The target is a Mut/nudix family protein.

Target sequence: METTRHFVATVYVVSDGSVALHEHSKLDMWLPAGGHIDRDELPHEAALRETREELGLDVDLIAPQQDIESETVQSMPQPQHFLLEDINVNAEGDVGHQHIDFIFYGRTDSRDITPGPGEQPADDWEWFSADELQARSEELPADVVEVGQRAIESVREA

Starting minibinder sequence: SELKENFIKQIRMNPLYGDIEKEAEEAIVEALKNDDYEEALRVIKENLPEQADFQEEMIKEIQ

Predicted complex (target, then binder):
Amino acid sequence: METTRHFVATVYVVSDGSVALHEHSKLDMWLPAGGHIDRDELPHEAALRETREELGLDVDLIAPQQDIESETVQSMPQPQHFLLEDINVNAEGDVGHQHIDFIFYGRTDSRDITPGPGEQPADDWEWFSADELQARSEELPADVVEVGQRAIESVREA
Amino acid sequence: SELKENFIKQIRMNPLYGDIEKEAEEAIVEALKNDDYEEALRVIKENLPEQADFQEEMIKEIQ
Repeated sequence: METTRHFVATVYVVSDGSVALHEHSKLDMWLPAGGHIDRDELPHEAALRETREELGLDVDLIAPQQDIESETVQSMPQPQHFLLEDINVNAEGDVGHQHIDFIFYGRTDSRDITPGPGEQPADDWEWFSADELQARSEELPADVVEVGQRAIESVREA
Repeated sequence: SELKENFIKQIRMNPLYGDIEKEAEEAIVEALKNDDYEEALRVIKENLPEQADFQEEMIKEIQ
């Protein structure tokens, strides 16, 4: 039985010391903005597109500027994390589906969340400070707490 | 059951935005909630053919 994998892009959007997470009504879990990378789409383009679709925000990705360039080559924004996530696991512990996750940090000056058509409503989103991530950590996935805290710190230092 | 609820959550995570239409996702979940495992598998095979063998095994586990 073969394990299948998809590429996804995730963005931890930070504004004024807080990161945006939404409670997914059907999954009963808190998640950052993100989704699958479309065919022929670049990972950072997917990250920005998902942010605009889900939050209605334009963000600046916090990415090291790379300078590898030639006539046929250009550098792309580098994700802060590159993770493999188990999505589908059977009773024996076999993994059926995984996500290959390009995780970016994003900065914005606005907390005015205006989701696009068909997206989760604005009321499903909350802004979590570093202290709130810790205080509510039992409600949140452990990786979301850790990465969320790192995103807040990175944006503060940038 | 707890196994079925977990499988439903995995189904909702597996075809995250862009993999299948939201209507197909809801059809799979509704079929599972109604114990219509033939219909659930039919929709899975139509919309997630590369995952069909694994998802069929998951369906067997919740029966």

All structures and binding effects here are computed, so experiments might show something different.

## Step 1: p.Gln10Met

Binder Gln10, in helix 1, has no assignable contacts because the model cannot place the starting design reliably. Methionine here is predicted to be deleterious. The variant cannot be placed either, so contacts offer no explanation. The starting sequence remains the working design.

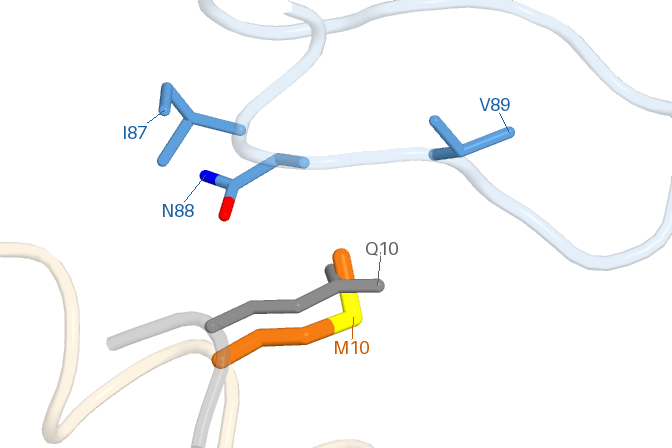
Binder p.Gln10Met, with the old side chain gray, the new one orange, and target Ile87, Asn88 and Val89 blue. Only one of the repeated predictions is pictured each time, with dashes for its possible hydrogen bonds; the text counts only contacts that most of the models share.

## Step 2: p.Arg12Tyr/p.Gln55Leu

Binder Arg12 in helix 1 and Gln55 in helix 4 likewise have no defined partners. The double substitution gives a predicted gain and becomes the working design. Tyr12 rests against target Lys26 and Leu27, while Leu55 grazes target Asn88. Added nonpolar surface may help the binder settle, although neither substitution is tested alone.

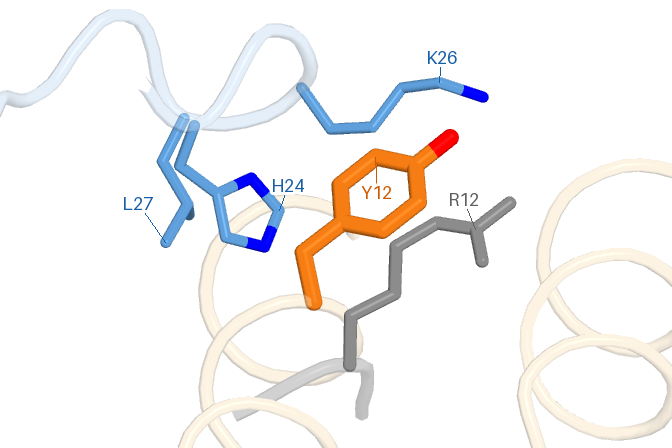
Binder p.Arg12Tyr with target His24, Lys26 and Leu27.

## Step 3: p.Tyr12Ile

Isoleucine replaces the binder ring that lies against target Lys26 and Leu27. By the model, this variant is less likely to bind, so Tyr12 stays. Ile12 touches the same residues, and binder Glu25 gains a salt bridge to target Lys26. A broad ring may cover this loop better than a short, branched side chain.

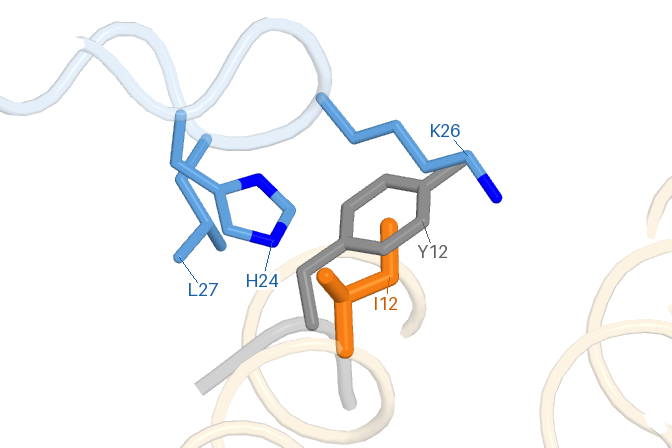
Binder p.Tyr12Ile with target His24, Lys26 and Leu27.

## Step 4: p.Gln10Met

In the working design, binder Gln10 packs against target Asn88 and hydrogen-bonds to it and to the Val89 backbone. Methionine brings a predicted loss and is discarded. It keeps the packing but makes neither hydrogen bond, which suggests that the glutamine amide matters.

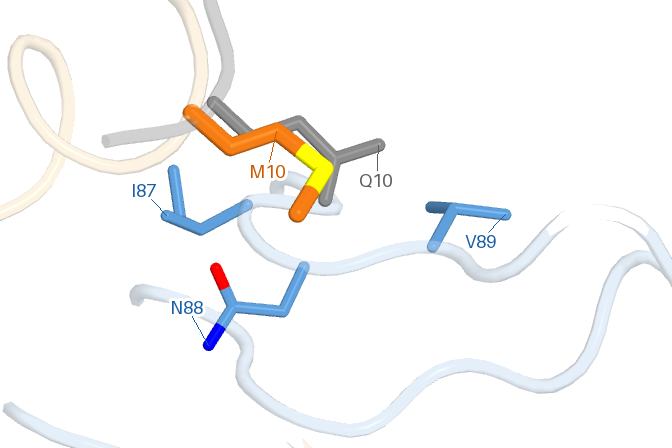
Binder p.Gln10Met with target Ile87, Asn88 and Val89.

## Step 5: p.Tyr12Met/p.Asp19Thr

Binder Tyr12 covers target Lys26 and Leu27, while Asp19, in a binder loop, hydrogen-bonds to target His6 and His99. The pair is predicted to be deleterious and is dropped. Met12 retains only Leu27, and Thr19 trades both hydrogen bonds for contact with target His36. Either the reduced packing or the missing carboxylate could be responsible.

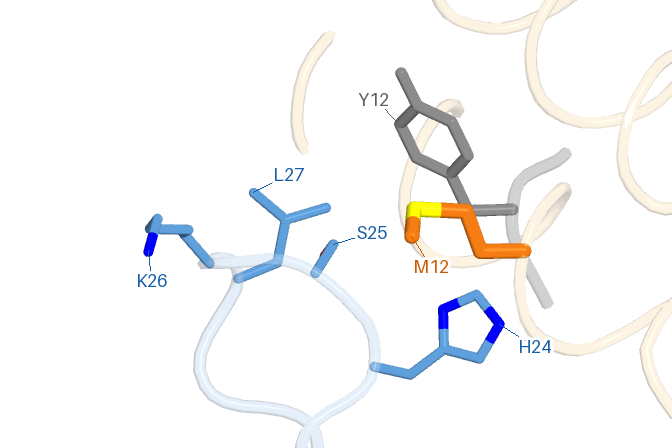
Binder p.Tyr12Met with target His24, Ser25, Lys26 and Leu27.

## Step 6: p.Met58Asn

Binder Met58, in helix 4, lies against target Val89 and Asn90. Asparagine gives a predicted loss, so methionine is retained. The model no longer finds a dependable binding arrangement, possibly because a short, polar amide cannot replace methionine's long, nonpolar contact.

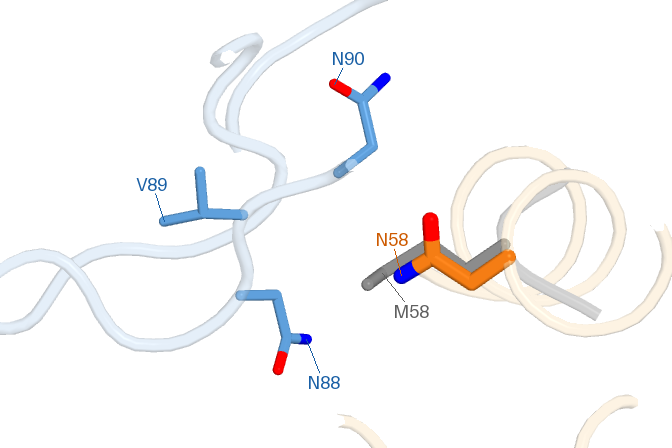
Binder p.Met58Asn with target Asn88, Val89 and Asn90.

## Step 7: p.Leu16His/p.Glu26Gln

Binder Leu16 in helix 1 touches target His24 and Leu31, and binder Glu26 in helix 2 forms a salt bridge with target Lys26. The pair is predicted to be neutral and is not carried forward. His16 keeps both partners, Gln26 makes no persistent contact, and binder Asp19 gains a hydrogen bond to target His97. The salt bridge appears dispensable, unless the other changes offset its loss.

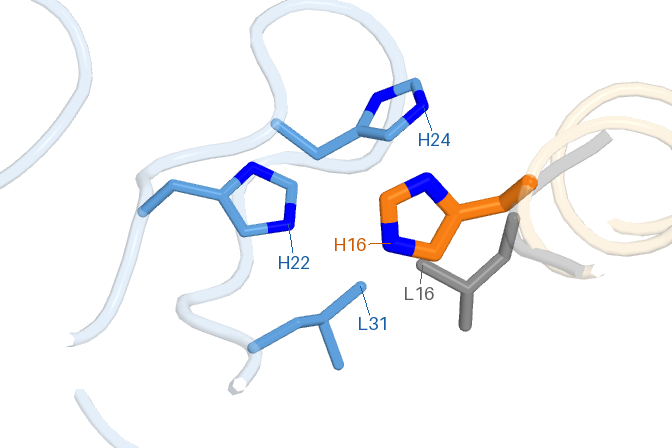
Binder p.Leu16His with target His22, His24 and Leu31.

## Step 8: p.Tyr12Ile/p.Tyr17Ser

Binder Tyr12 contacts target Lys26 and Leu27. Tyr17, also in helix 1, packs against target Val8, Gly34, Gly35 and His99, and its backbone hydrogen-bonds to His36. The model rates the variant less likely to bind, and both tyrosines stay. Ile12 adds contact with target His24, while Ser17 keeps a backbone bond to His36 and hydrogen-bonds to His99 but loses the packing. That loss plausibly hurts, although Ile12 is already unfavorable alone.

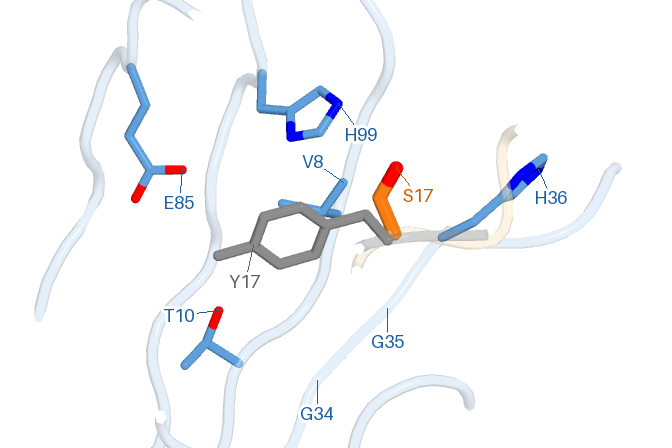
Binder p.Tyr17Ser with target Val8, Gly34, Gly35, His36 and His99.

## Step 9: p.Leu16Trp

Tryptophan replaces binder Leu16 beside target His24 and Leu31. Predicted binding is essentially unchanged, and the working design keeps leucine. Trp16 touches the same two residues, while binder Lys9 loses contact with target Leu27. The site seems to accommodate extra bulk without rewarding it.

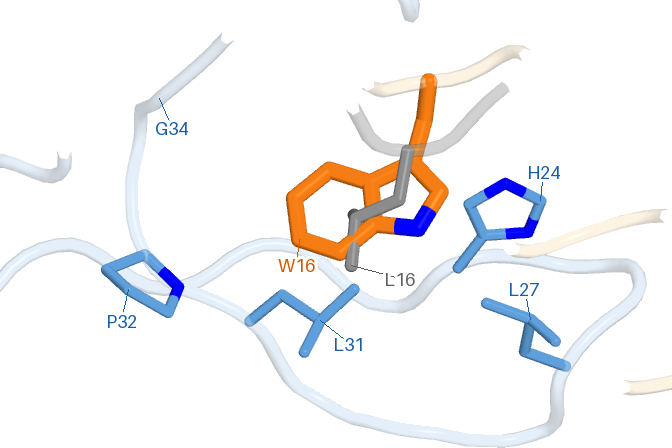
Binder p.Leu16Trp with target His24, Leu27 and Leu31.

## Step 10: p.Phe54Tyr

Binder Phe54, in helix 4, nestles among target Met1, Asn88, Val89, Asn90, Asp94, Val95 and Gly96. Tyrosine is predicted to be deleterious and is rejected. The variant has no reliable placement on the target. Since tyrosine adds only a hydroxyl, this enclosed site may lack the room or the hydrogen-bonding partner that the group needs.

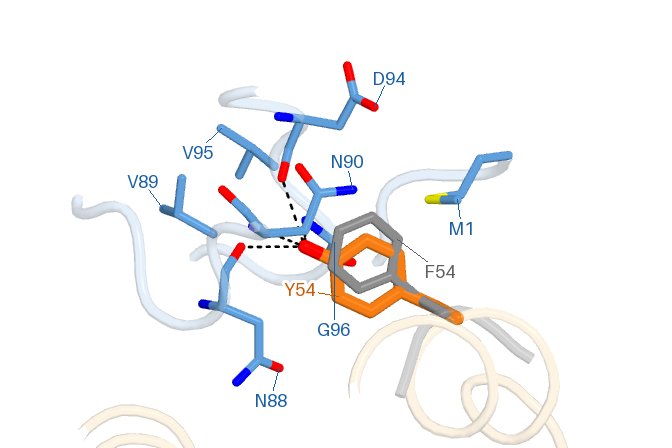
Binder p.Phe54Tyr with target Met1, Asn88 to Asn90, and Asp94 to Gly96.

## Step 11: p.Gln10Met/p.Leu16Tyr

Binder Gln10 hydrogen-bonds to target Asn88 and Val89, and binder Leu16 touches target His24 and Leu31. Replacing both yields a predicted loss, leaving the working design unchanged. Met10 packs against Asn88 and Val89 without hydrogen bonds. Tyr16 adds contact with target His22 and a hydrogen bond to the Pro32 backbone. Elsewhere, binder Gln51 bonds to target His97, and binder Tyr17 leaves target Gly34. Given step 4, the missing amide at position 10 is the likeliest cause.

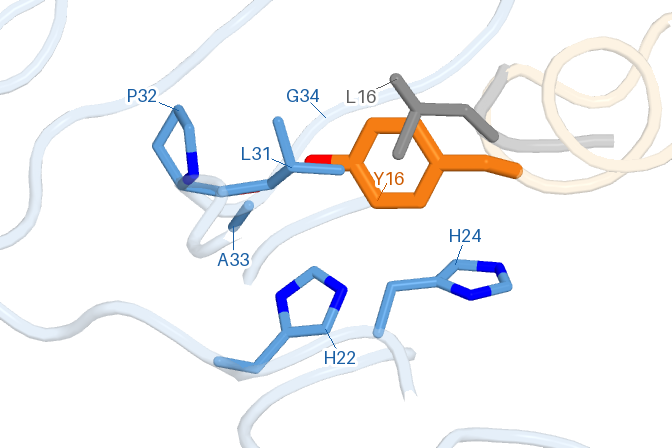
Binder p.Leu16Tyr with target His22, His24, Leu31 and Pro32.

## Step 12: p.Tyr12Asp

Aspartate replaces binder Tyr12 against target Lys26 and Leu27. The variant is less likely to bind, by the model, and is set aside. Asp12 only brushes target His24 and Lys26, and binder Lys9 and Met13 lose contact with target Leu27 and Ile87, respectively. A negative charge near the lysine apparently cannot compensate for the ring's packing.

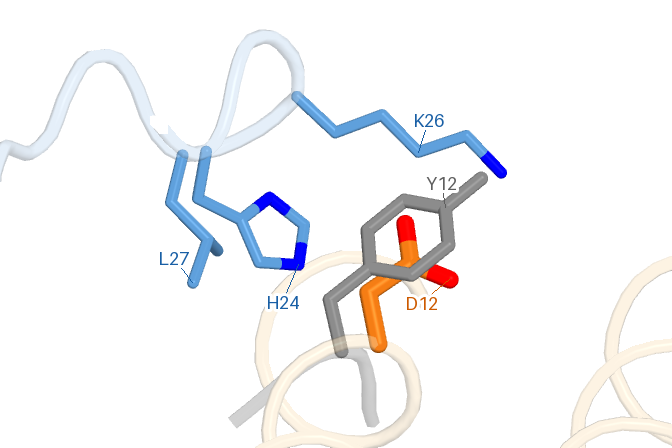
Binder p.Tyr12Asp with target His24, Lys26 and Leu27.

## Step 13: p.Glu57Asp

Binder Glu57, in helix 4, rests against target Met1. Shortening it is predicted to be neutral, and glutamate stays. Asp57 preserves both charge and contact, so the extra methylene probably contributes little.

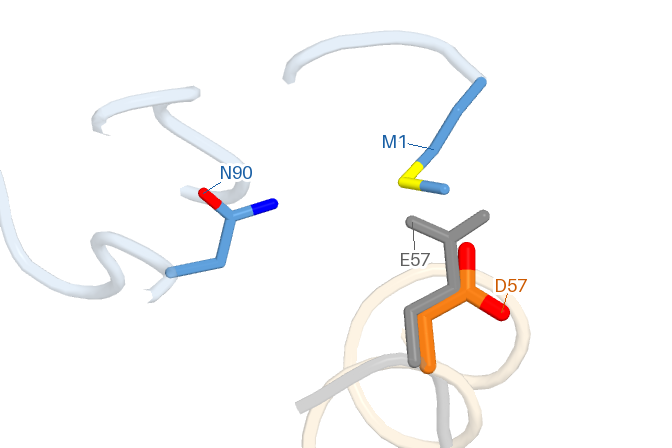
Binder p.Glu57Asp with target Met1 and Asn90.

## Step 14: p.Leu16Trp/p.Met58Asn

Binder Leu16 contacts target His24 and Leu31, while binder Met58 contacts target Val89 and Asn90. The combination produces a large predicted loss and is discarded. The model cannot settle on a bound arrangement. The single substitutions point to Asn58 as the main liability, but contacts do not explain why the pair fares worse than Asn58 alone.

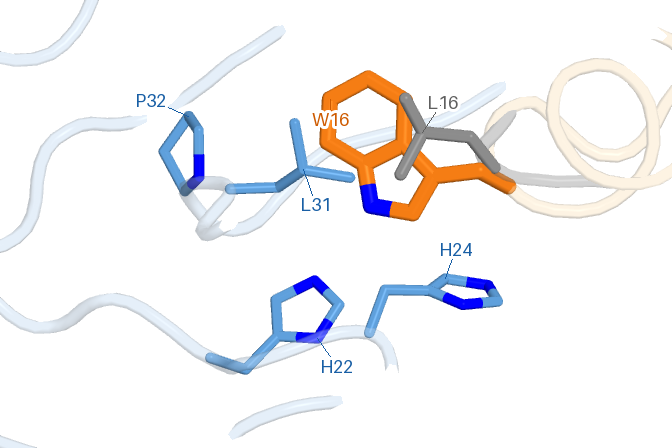
Binder p.Leu16Trp with target His22, His24, Leu31 and Pro32.

## Step 15: p.Tyr12Leu/p.Tyr17Lys

Binder Tyr12 lies on target Lys26 and Leu27, and binder Tyr17 on target Val8, Gly34, Gly35 and His99. The pair is predicted to be deleterious and is not kept. Leu12 adds contact with target His24. Lys17 keeps the packing except at Gly34, hydrogen-bonds to target Thr10 and forms a salt bridge with Asp101, while binder Asp19 bonds to target His97. These polar additions apparently fail to make up for losing one or both rings.

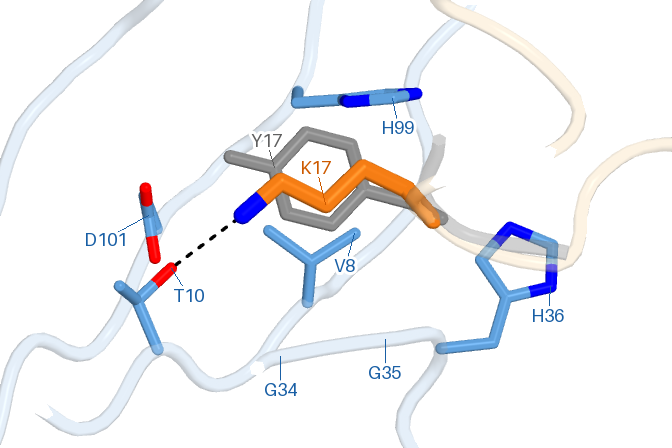
Binder p.Tyr17Lys with target Val8, Thr10, His99 and Asp101.

## Step 16: p.Pro15Asn

Binder Pro15, in helix 1, makes no lasting contact with the target. With asparagine, the binder is far more likely to bind, by the model, and this variant becomes the working design.

Asn15 has no consistent target partner either, but contacts change elsewhere. Binder Asp19 and Gln51 gain hydrogen bonds to target His97, and binder Leu55 now packs against target Asn88. Meanwhile, binder Lys9 leaves target Leu27, and binder Tyr17 leaves target Gly34 and Gly35. Proline restricts the backbone and lacks the amide hydrogen used in helical bonding, so replacing it may let the binder seat better. The His97 bonds alone are unlikely to explain the gain, since each also appears in variants that do not improve.

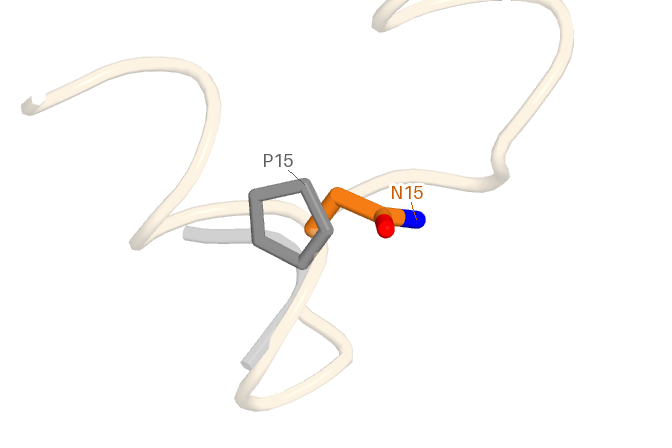
Binder p.Pro15Asn, with no target residue near enough to be drawn.

## Step 17: p.Asn14Glu/p.Met58Gln

Binder Asn14, in helix 1, hydrogen-bonds to target Asn88, and binder Met58 packs against target Val89 and Asn90. The pair is predicted to be strongly deleterious and is rejected. Glu14 only skims target Ile87, Asn88 and His97, while Gln58 touches Asn90 and hydrogen-bonds to the Val89 backbone. Target Asn88 gains a bond from binder Gln51 but loses its bond to Gln10 and its packing with Leu55, and binder Asp19 releases target His97. Disruption around Asn88 is a plausible cause, though the two substitutions cannot be separated.

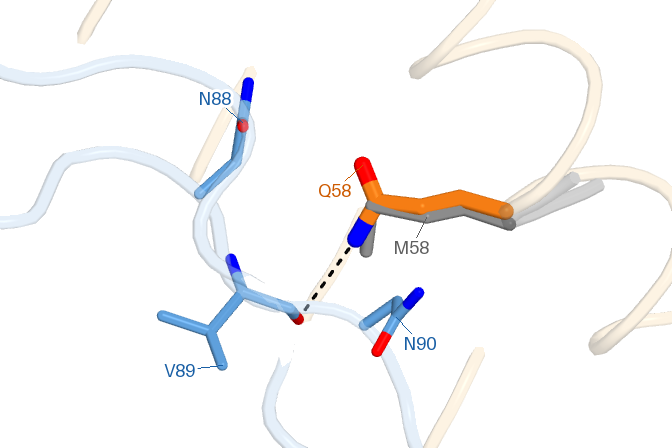
Binder p.Met58Gln with target Asn88, Val89 and Asn90.

## Step 18: p.Gly18Ser/p.Glu61Tyr

Gly18, in a binder loop, lightly contacts target His36. Binder Glu61, in helix 4, rests on target Ala91 and hydrogen-bonds to its backbone. The result is a large predicted loss, so neither substitution is kept. Ser18 has no stable contact, and Tyr61 packs against target Ala91 and Glu92, hydrogen-bonding to the latter. Binder Met13 and Tyr17 gain contact with target Met29 and Gly34, respectively, but binder Asp19 loses its bonds to target His97 and His99, and binder Gln51 its bond to His97. Serine may distort the loop that positions Asp19, although Tyr61 could also contribute.

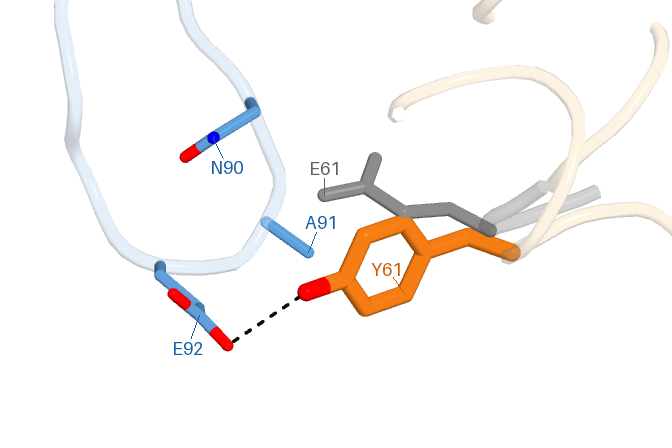
Binder p.Glu61Tyr with target Asn90, Ala91 and Glu92.

## What the predictions favor

The best design comes from step 16 and carries p.Arg12Tyr/p.Pro15Asn/p.Gln55Leu. By the model, it is far more likely to bind than the starting design, and its interface is confidently predicted.

Final sequence: SELKENFIKQIYMNNLYGDIEKEAEEAIVEALKNDDYEEALRVIKENLPEQADFLEEMIKEIQ

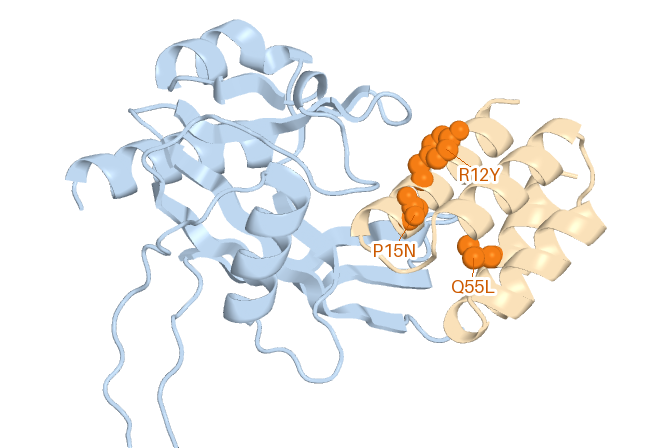
The final complex, with the target pale blue, the binder pale orange and side chains that differ from the start as orange spheres.

The predictions favor a binder that presents aromatic and nonpolar side chains from helices 1 and 4. These are tyrosine at 12 against target Lys26 and Leu27, phenylalanine at 54 between target Met1 and the Asn88 to Gly96 segment, and methionine at 58 against target Val89 and Asn90. Tyrosine at 17, against target Val8 and His99, also seems worth keeping, although it is only replaced in double substitutions.

Polar groups complete the modelled interface. The amides of binder Gln10 and Asn14 engage target Asn88, the carboxylate of binder Asp19 reaches target His6, His97 and His99, and binder Gln51 also bonds to His97. Asparagine is strongly preferred to proline at binder position 15, probably through backbone shape. Position 16 tolerates larger rings, and position 57 accepts either acidic residue.

The predictions argue against isoleucine or aspartate at binder position 12, methionine at 10, a ring hydroxyl at 54 and a short polar side chain at 58. Paired substitutions also suggest caution at Asn14, Gly18, Asp19 and Glu61. New hydrogen bonds or salt bridges do not ensure a predicted gain when they come at the expense of these established contacts.